User: The target is the ribosomal processing cysteine protease Prp from Erysipelotrichia: MIKVTCEVKNSQIASLEIKGHAQSAEPGQDLVCSAVSAVTFGGLNALRNTQQNLNVEVQEGYVLITRSGEVESADEVVLTTILTQLETIARDYPKYVKILQKGKLKQ

The starting binder is a nanobody: EVQLVESGGGVVQPGGSLRLSCVASRITFSQAYMAWYRQTPGNQRDWLATILRGGNAFYADSVKGRFTVSRDNAKNTVYLQMNSLRPEDTALYYCRDLQGRYWGQGTLVTVSS

Here is the predicted structure of the unmutated complex.
Amino acid sequence: MIKVTCEVKNSQIASLEIKGHAQSAEPGQDLVCSAVSAVTFGGLNALRNTQQNLNVEVQEGYVLITRSGEVESADEVVLTTILTQLETIARDYPKYVKILQKGKLKQ
Amino acid sequence: EVQLVESGGGVVQPGGSLRLSCVASRITFSQAYMAWYRQTPGNQRDWLATILRGGNAFYADSVKGRFTVSRDNAKNTVYLQMNSLRPEDTALYYCRDLQGRYWGQGTLVTVSS
């Protein structure tokens, strides 16, 4: 089970936590883990973080992104894109991915 | 089988610098997400830094600004440049392929006056 926890403050992502056991060899789980990995690490690789107001922890089976201040618009788009793609995976594979969101993003 | 070999550890005075190396074999290194950890006796391994295949790097708060991770894909090597070393940086340092299950043997760093 991959668990995604997103905290939203002032209509902006304040934190995004992605954790779970990605090491199972079950066929369906391998596909979903690969998709989550691609979305997560692709997004991390796209972050510019020029103002250094994103703190990112990256460990085996664990990613935590936290905001400490204003974030440039390109990185706001990256963060919301990560979340949207994870939501798409969770809708199609609810057995393997769960998302908890606290707070609401503007449309 | 995957092998990760750390080197470059040693004894250094506070304020000093060391550069650790980790050579990986039998992995597609250019596609690997590589990380550094350290461990003191009786404690779990602490995450220090991760470098993604595209070169973006992320650091634990305790080492941000003092440590720099880098990679050389032609040599299948990840580096940890450690500056402004403190006695609390004394530990056994490990590298890891985050997508694999293997640890290296570690390289010992001792910071003492």
């Amino acid at each position: 089970m991959i668990k995604v926890t997103c905290e939203v403050k002032n209509s902006q992502i304040a934190s995004l936590e992605i954790k779970g056991h990605a090491q199972s060899a079950e066929p369906g789980q391998d596909l979903v883990c690969s998709a989550v990995s691609a979305v997560t690490f692709g997004g991390l690789n796209a972050l510019r973080n020029t103002q250094q107001n994103l703190n990112v922890e990256v460990q085996e089976g664990y990613v935590l992104i936290t905001r400490s201040g204003e974030v440039e618009s390109a990185d706001e788009v990256v963060l919301t894109t990560i979340l949207t793609q994870l939501e798409t995976i969770a809708r199609d594979y609810p057995k393997y991915v769960k998302i908890l969101q606290k707070g609401k993003l503007k449309q | 089988e995957v092998q990760l070999v750390e080197s470059g550890g040693g004894v250094v005075q506070p304020g000093g610098s060391l550069r650790l190396s980790c050579v990986a074999s039998r992995i597609t290194f250019s596609q690997a997400y590589m990380a550094w950890y350290r461990q003191t006796p009786g404690n779990q391994r602490d995450w220090l830094a991760t470098i993604l295949r595209g070169g973006n790097a992320f650091y634990a708060d305790s080492v941000k600004g003092r440590f720099t991770v880098s990679r050389d894909n032609a040599k299948n090597t990840v580096y940890l440049q450690m500056n402004s070393l403190r006695p609390e940086d004394t530990a056994l340092y490990y590298c890891r392929d985050l997508q694999g299950r293997y640890w290296g043997q570690g390289t010992l760093v001792t910071v003492s006056s």

Where do they meet?

Model: All structures and binding outcomes here are computed predictions, not measurements. Numbering runs sequentially along each chain, not by an antibody scheme.

The site spans a target helix carrying Phe41, Leu44 and Asn45, and a strand from Asn55 to Gln59, followed by Glu60. Binder Tyr33, Leu52 and Asn56 meet the helix, Trp47 and Thr50 hydrogen-bond to the strand's backbone, and Phe58 bridges the two. Binder Arg96 and Leu98 reach target Glu60.

User: Is binding to the target diminished in the T50W mutant?

Model: Yes, predicted binding is greatly diminished. Binder Thr50, in CDR2, rests against target Val58 and hydrogen-bonds to its backbone. With tryptophan, the binder cannot be placed reliably, suggesting there is no room for so large a ring.

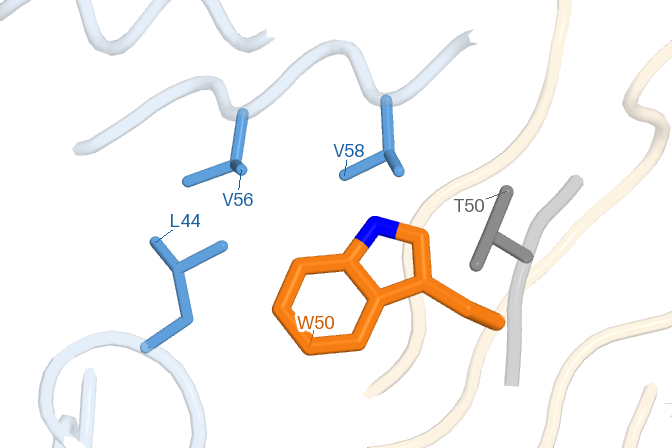
T50W beside target Leu44, Val56 and Val58, with the old side chain gray, the new one orange and target residues blue. The close-ups each come from a single predicted structure, whose polar contacts are dashed; the discussion ignores those that don't recur across predictions.

User: Suppose L52Y/Y59S were introduced. What would happen to binding?

Model: It would probably weaken sharply. In the binder's CDR2, Leu52 lies against target Phe41, Leu44 and Asn45, while Tyr59 only grazes target Asn55 and Val56. No convincing complex emerges for the mutant. The new tyrosine may crowd the helix, but neither change is tested alone.

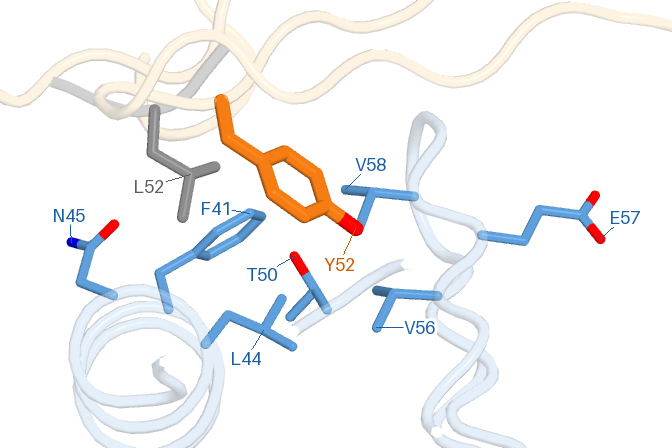
L52Y with nearby target residues, including Phe41, Leu44 and Asn45.

User: G54D would impair recognition of the target. True?

Model: Not true; predicted recognition stays about steady. Binder Gly54, in CDR2, hardly reaches target Asn45, whereas aspartate leans on it. However, binder Asn56 loses its packing against Asn45 and its hydrogen bond to the target's Leu47 backbone, perhaps cancelling the gain. The starting design remains the incumbent, the best so far.

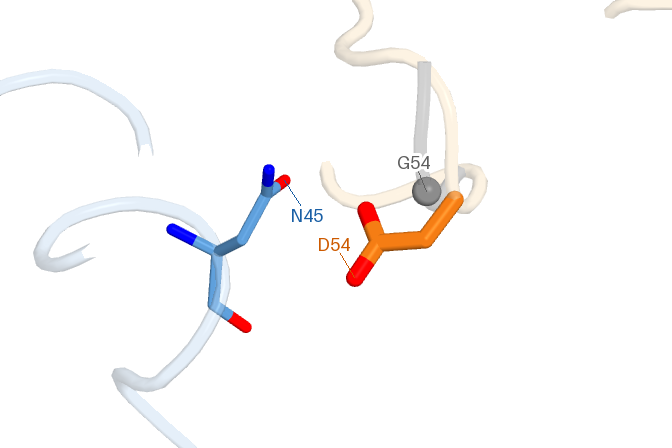
G54D beside target Asn45.

User: Does Y33I make this a weaker binder?

Model: No, it is predicted to be stronger. In CDR1, isoleucine sits against target Phe41 just as tyrosine does, and binder Leu98 gains contact with target Val58. The smaller hydrophobic side chain may let the surfaces settle together better. This mutant becomes the incumbent.

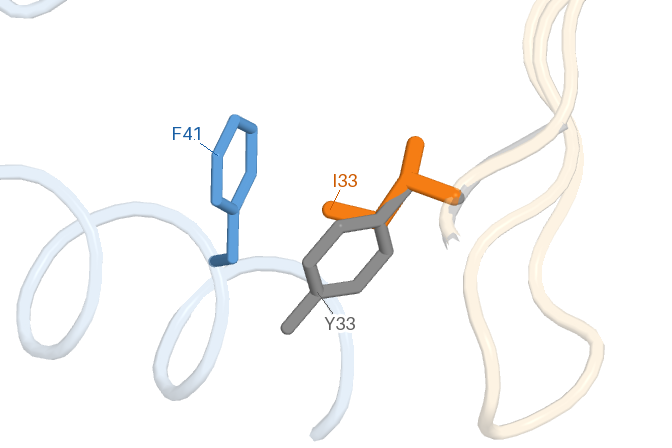
Y33I beside target Phe41.

User: Is binding diminished when N56G is added?

Model: Yes, it is expected to fall steeply. The incumbent's Asn56, in CDR2, hydrogen-bonds to the backbone of target Leu44 and Leu47, while glycine keeps no lasting contact. The binder shifts, bringing its Gln31, Ile33 and Arg53 onto target Asn45, but losing hydrogen bonds from its Tyr37 to target Gln59 and its Thr50 to target Val58. The amide seems to anchor CDR2 at the helix's end.

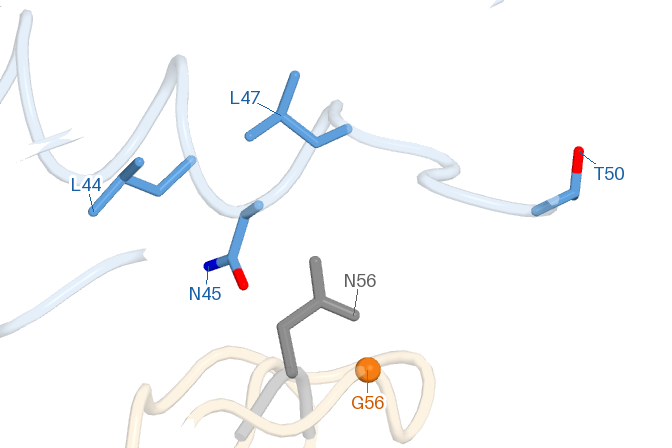
N56G with target Leu44, Asn45, Leu47 and Thr50.

User: Suppose the incumbent carried F58M. What would happen?

Model: Binding is predicted to weaken. Binder Phe58, in CDR2, covers target Leu44, Thr50, Val56 and Val58, while methionine reaches only the strand, at Val56, Glu57 and Val58. The binder moves, and its Leu52 leaves target Leu44 and Asn45. A broad, rigid ring probably bridges helix and strand better than a flexible chain.

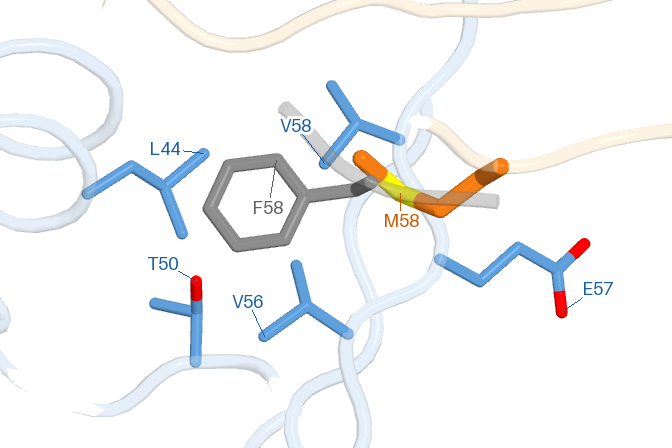
F58M with target Leu44, Thr50, Val56, Glu57 and Val58.

User: T50S would impair recognition. True?

Model: True, modelled recognition is severely impaired. Serine keeps threonine's packing and backbone hydrogen bond at target Val58. Yet the binder shifts, its Leu52 losing target Leu44 and Asn45, and its Tyr37 trading a hydrogen bond with target Gln59 for one with the Glu60 backbone. Since tryptophan also fares badly, the position seems to need threonine's particular shape, methyl group included.

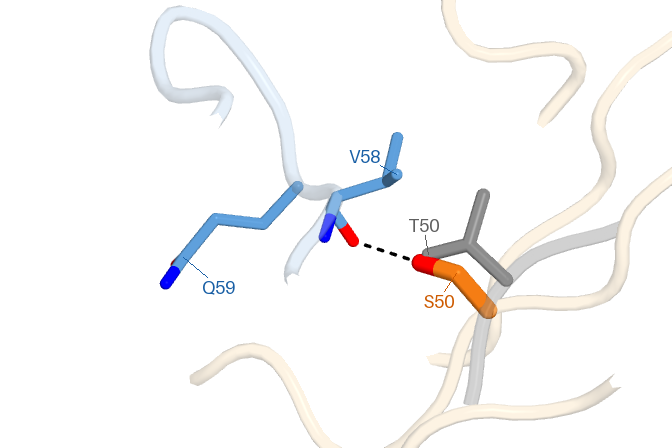
T50S beside target Val58 and Gln59.

User: Does R53E make the binder weaker?

Model: No, stronger, by prediction. Binder Arg53, in CDR2, only brushes target Asn45, whereas glutamate hydrogen-bonds to it, and binder Asn56 gains contact with target Thr50. A shorter side chain that accepts hydrogen bonds plausibly suits the Asn45 amide. The incumbent is now Y33I/R53E.

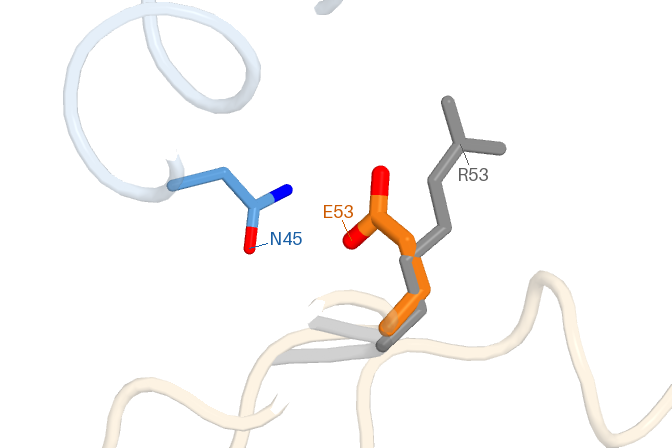
R53E beside target Asn45.

User: Is binding diminished in the Q99T mutant?

Model: No, predicted binding is essentially undiminished. Neither glutamine nor threonine at this CDR3 position makes lasting contact with the target, which probably explains the indifference. The change is not kept.

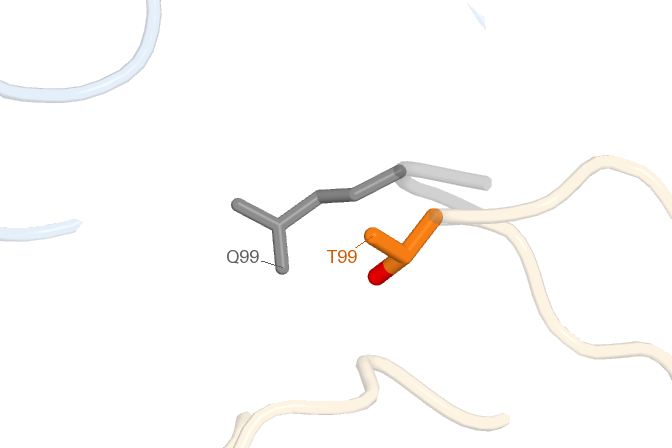
Q99T, with no target residue near enough to draw.

User: Suppose L52P/N56D were introduced. What then?

Model: Binding is expected to weaken drastically. Binder Leu52 lies on target Leu44 and Asn45, and binder Asn56 hydrogen-bonds to the backbone of those residues and Leu47. The mutant finds no dependable position on the target. Proline may distort CDR2, and aspartate cannot donate hydrogen bonds to backbone carbonyls, so either or both could be responsible.

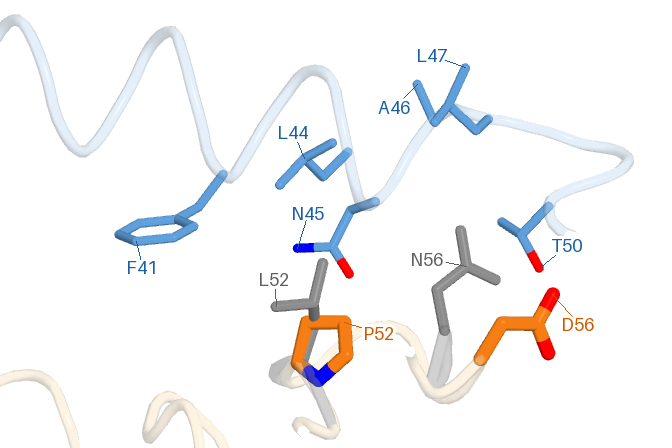
L52P/N56D laid onto the earlier design's pose, with target Phe41, Leu44, Asn45, Ala46, Leu47 and Thr50.

User: L52Q would impair recognition. True?

Model: True, predicted recognition suffers greatly. Glutamine keeps leucine's contacts with target Leu44 and Asn45 and adds hydrogen bonds to the backbone of Phe41 and Asn45. But binder Gly54 loses its backbone hydrogen bond to target Asn45, and binder Asn56 lets go of target Leu47 and Thr50. New polar contacts apparently cannot repay the cost of replacing a hydrophobic side chain and unsettling its neighbours.

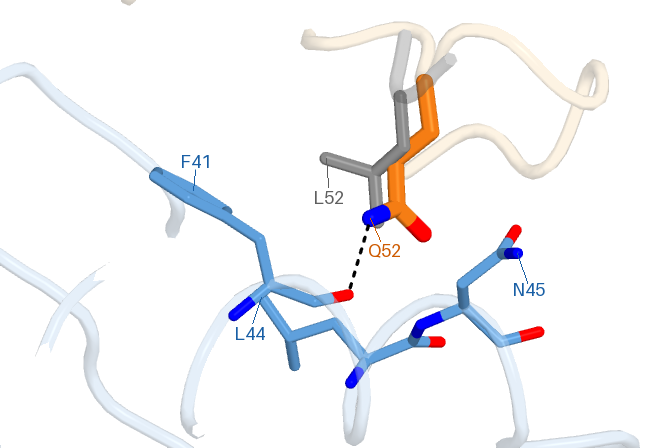
L52Q with target Phe41, Leu44 and Asn45.

User: Does I33F/F58L make this a weaker binder?

Model: Yes, far weaker in the prediction. Binder Ile33 touches target Phe41, and binder Phe58 spans target Leu44, Thr50, Val56 and Val58. The mutant yields no trustworthy arrangement. Restoring a ring at 33 and removing one at 58 both run against earlier trends, but their effects cannot be separated.

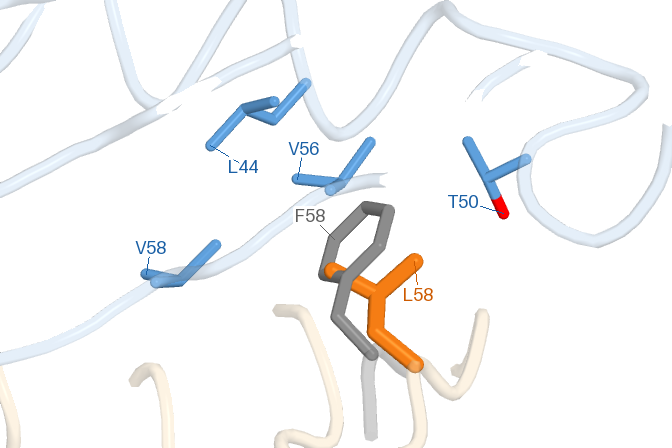
F58L with target Leu44, Thr50, Val56 and Val58.

User: Is binding diminished in the G54L/R96Q mutant?

Model: No, predicted binding is enhanced. At binder position 54, glycine's backbone hydrogen bond to target Asn45 gives way to leucine packing against that residue. In CDR3, Arg96's salt bridge with target Glu60 becomes a hydrogen bond from glutamine. Leucine may bury more surface while glutamine still gives the acid a partner, though neither can be credited alone. Both changes join the incumbent.

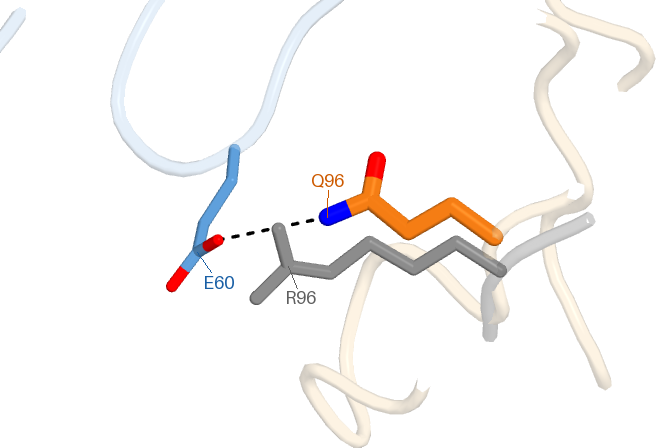
R96Q beside target Glu60.

User: Suppose Y59V were added. What would happen to binding?

Model: Little difference is expected. Binder Tyr59 only skims target Val56, and valine makes no persistent contact, so the ring appears dispensable here. The incumbent stands.

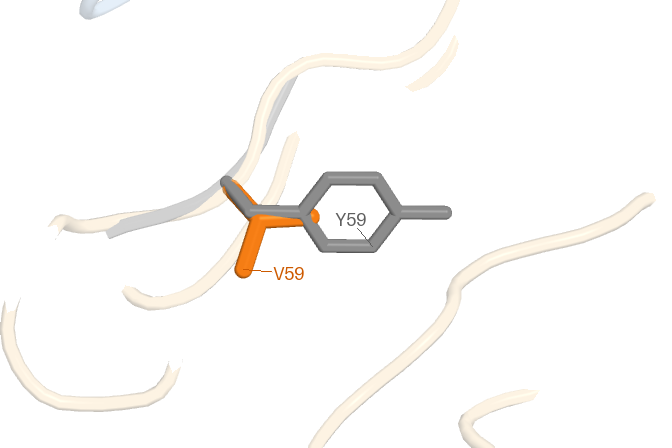
Y59V, with no target residue near enough to draw.

User: L98R would impair recognition. True?

Model: True, computed recognition is much poorer. Binder Leu98, in CDR3, nestles against target Val58, Gln59 and Glu60. Arginine contacts target Phe41 instead, as binder Leu52 now does too, and binder Tyr37 loses its hold on target Gln59. The long, charged side chain seems unable to fill leucine's place along the strand.

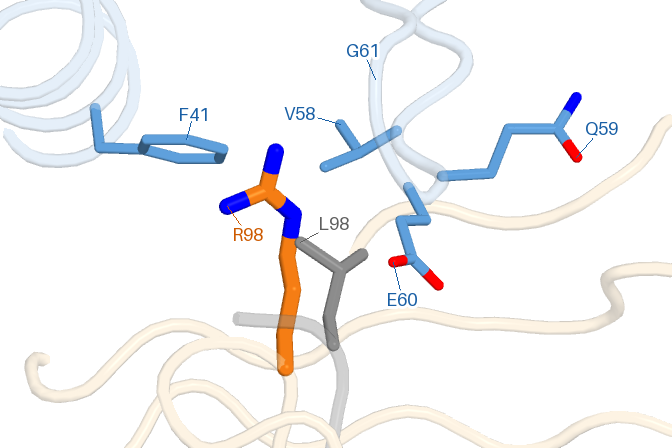
L98R with target Phe41, Val58, Gln59, Glu60 and Gly61.

User: Does E53N make the binder weaker?

Model: No, predicted binding is about unchanged. Asparagine hydrogen-bonds to target Asn45 as glutamate does, suggesting that the bond matters more than the charge. Binder Leu54 gains a backbone hydrogen bond to Asn45, while binder Tyr37 loses its packing against target Gln59. The incumbent keeps Glu53.

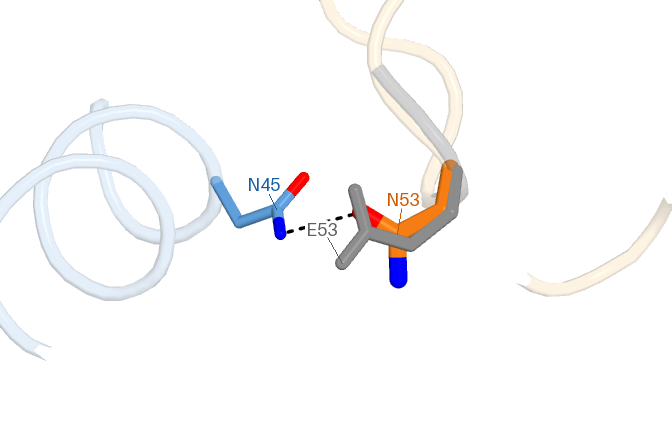
E53N beside target Asn45.

User: Is binding diminished in the L54T mutant?

Model: Yes, the predicted loss is large. Threonine touches target Asn45 as leucine does and adds a hydrogen bond to it. However, binder Tyr37 loses its contacts with target Gln59, and binder Asn56 its bond to the target's Leu47 backbone. Polarity alone is an unlikely cause, since aspartate is tolerated in the starting design. Threonine's branching near the backbone may strain the loop, but the contacts leave this open.

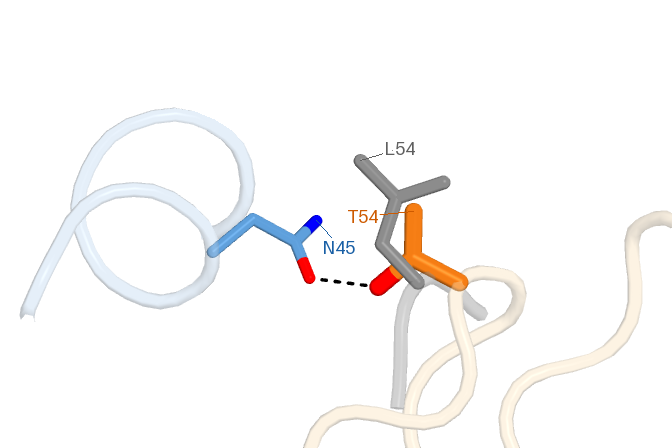
L54T beside target Asn45.

User: Which design is best overall?

Model: The Y33I/R53E/G54L/R96Q mutant, which has a confidently modelled interface and is predicted to bind far better than the start. Its sequence is: EVQLVESGGGVVQPGGSLRLSCVASRITFSQAIMAWYRQTPGNQRDWLATILELGNAFYADSVKGRFTVSRDNAKNTVYLQMNSLRPEDTALYYCQDLQGRYWGQGTLVTVSS

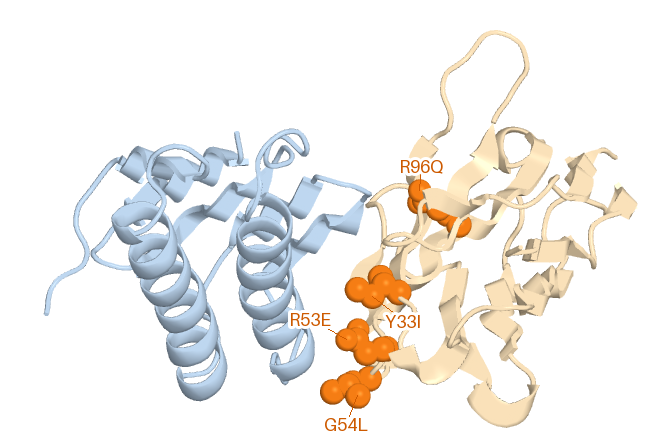
The final complex, with the target pale blue, the binder pale orange and the side chains changed by Y33I/R53E/G54L/R96Q as orange spheres.

User: What does this target want from a binder?

Model: The predictions favor holding helix and strand together. On the helix side, they favor the binder's hydrophobic Leu52, its Asn56 amide against the target backbone, and isoleucine over tyrosine at 33 beside target Phe41. Target Asn45 suits a hydrogen-bonding glutamate or asparagine at binder position 53 and leucine at 54, whose advantage over glycine is seen only together with Gln96.

On the strand side, they favor the binder's Thr50 and Leu98 against target Val58, with its aromatic Phe58 bridging to the helix. Binder Tyr37, Trp47, Lys64 and Arg101 also make contacts in the final model, though none is varied.

They disfavor enlarging or trimming binder Thr50, removing the side chain at 56 or the ring at 58, and placing glutamine at 52, threonine at 54 or arginine at 98. An added hydrogen bond appears to be a poor trade when neighbouring anchors come loose.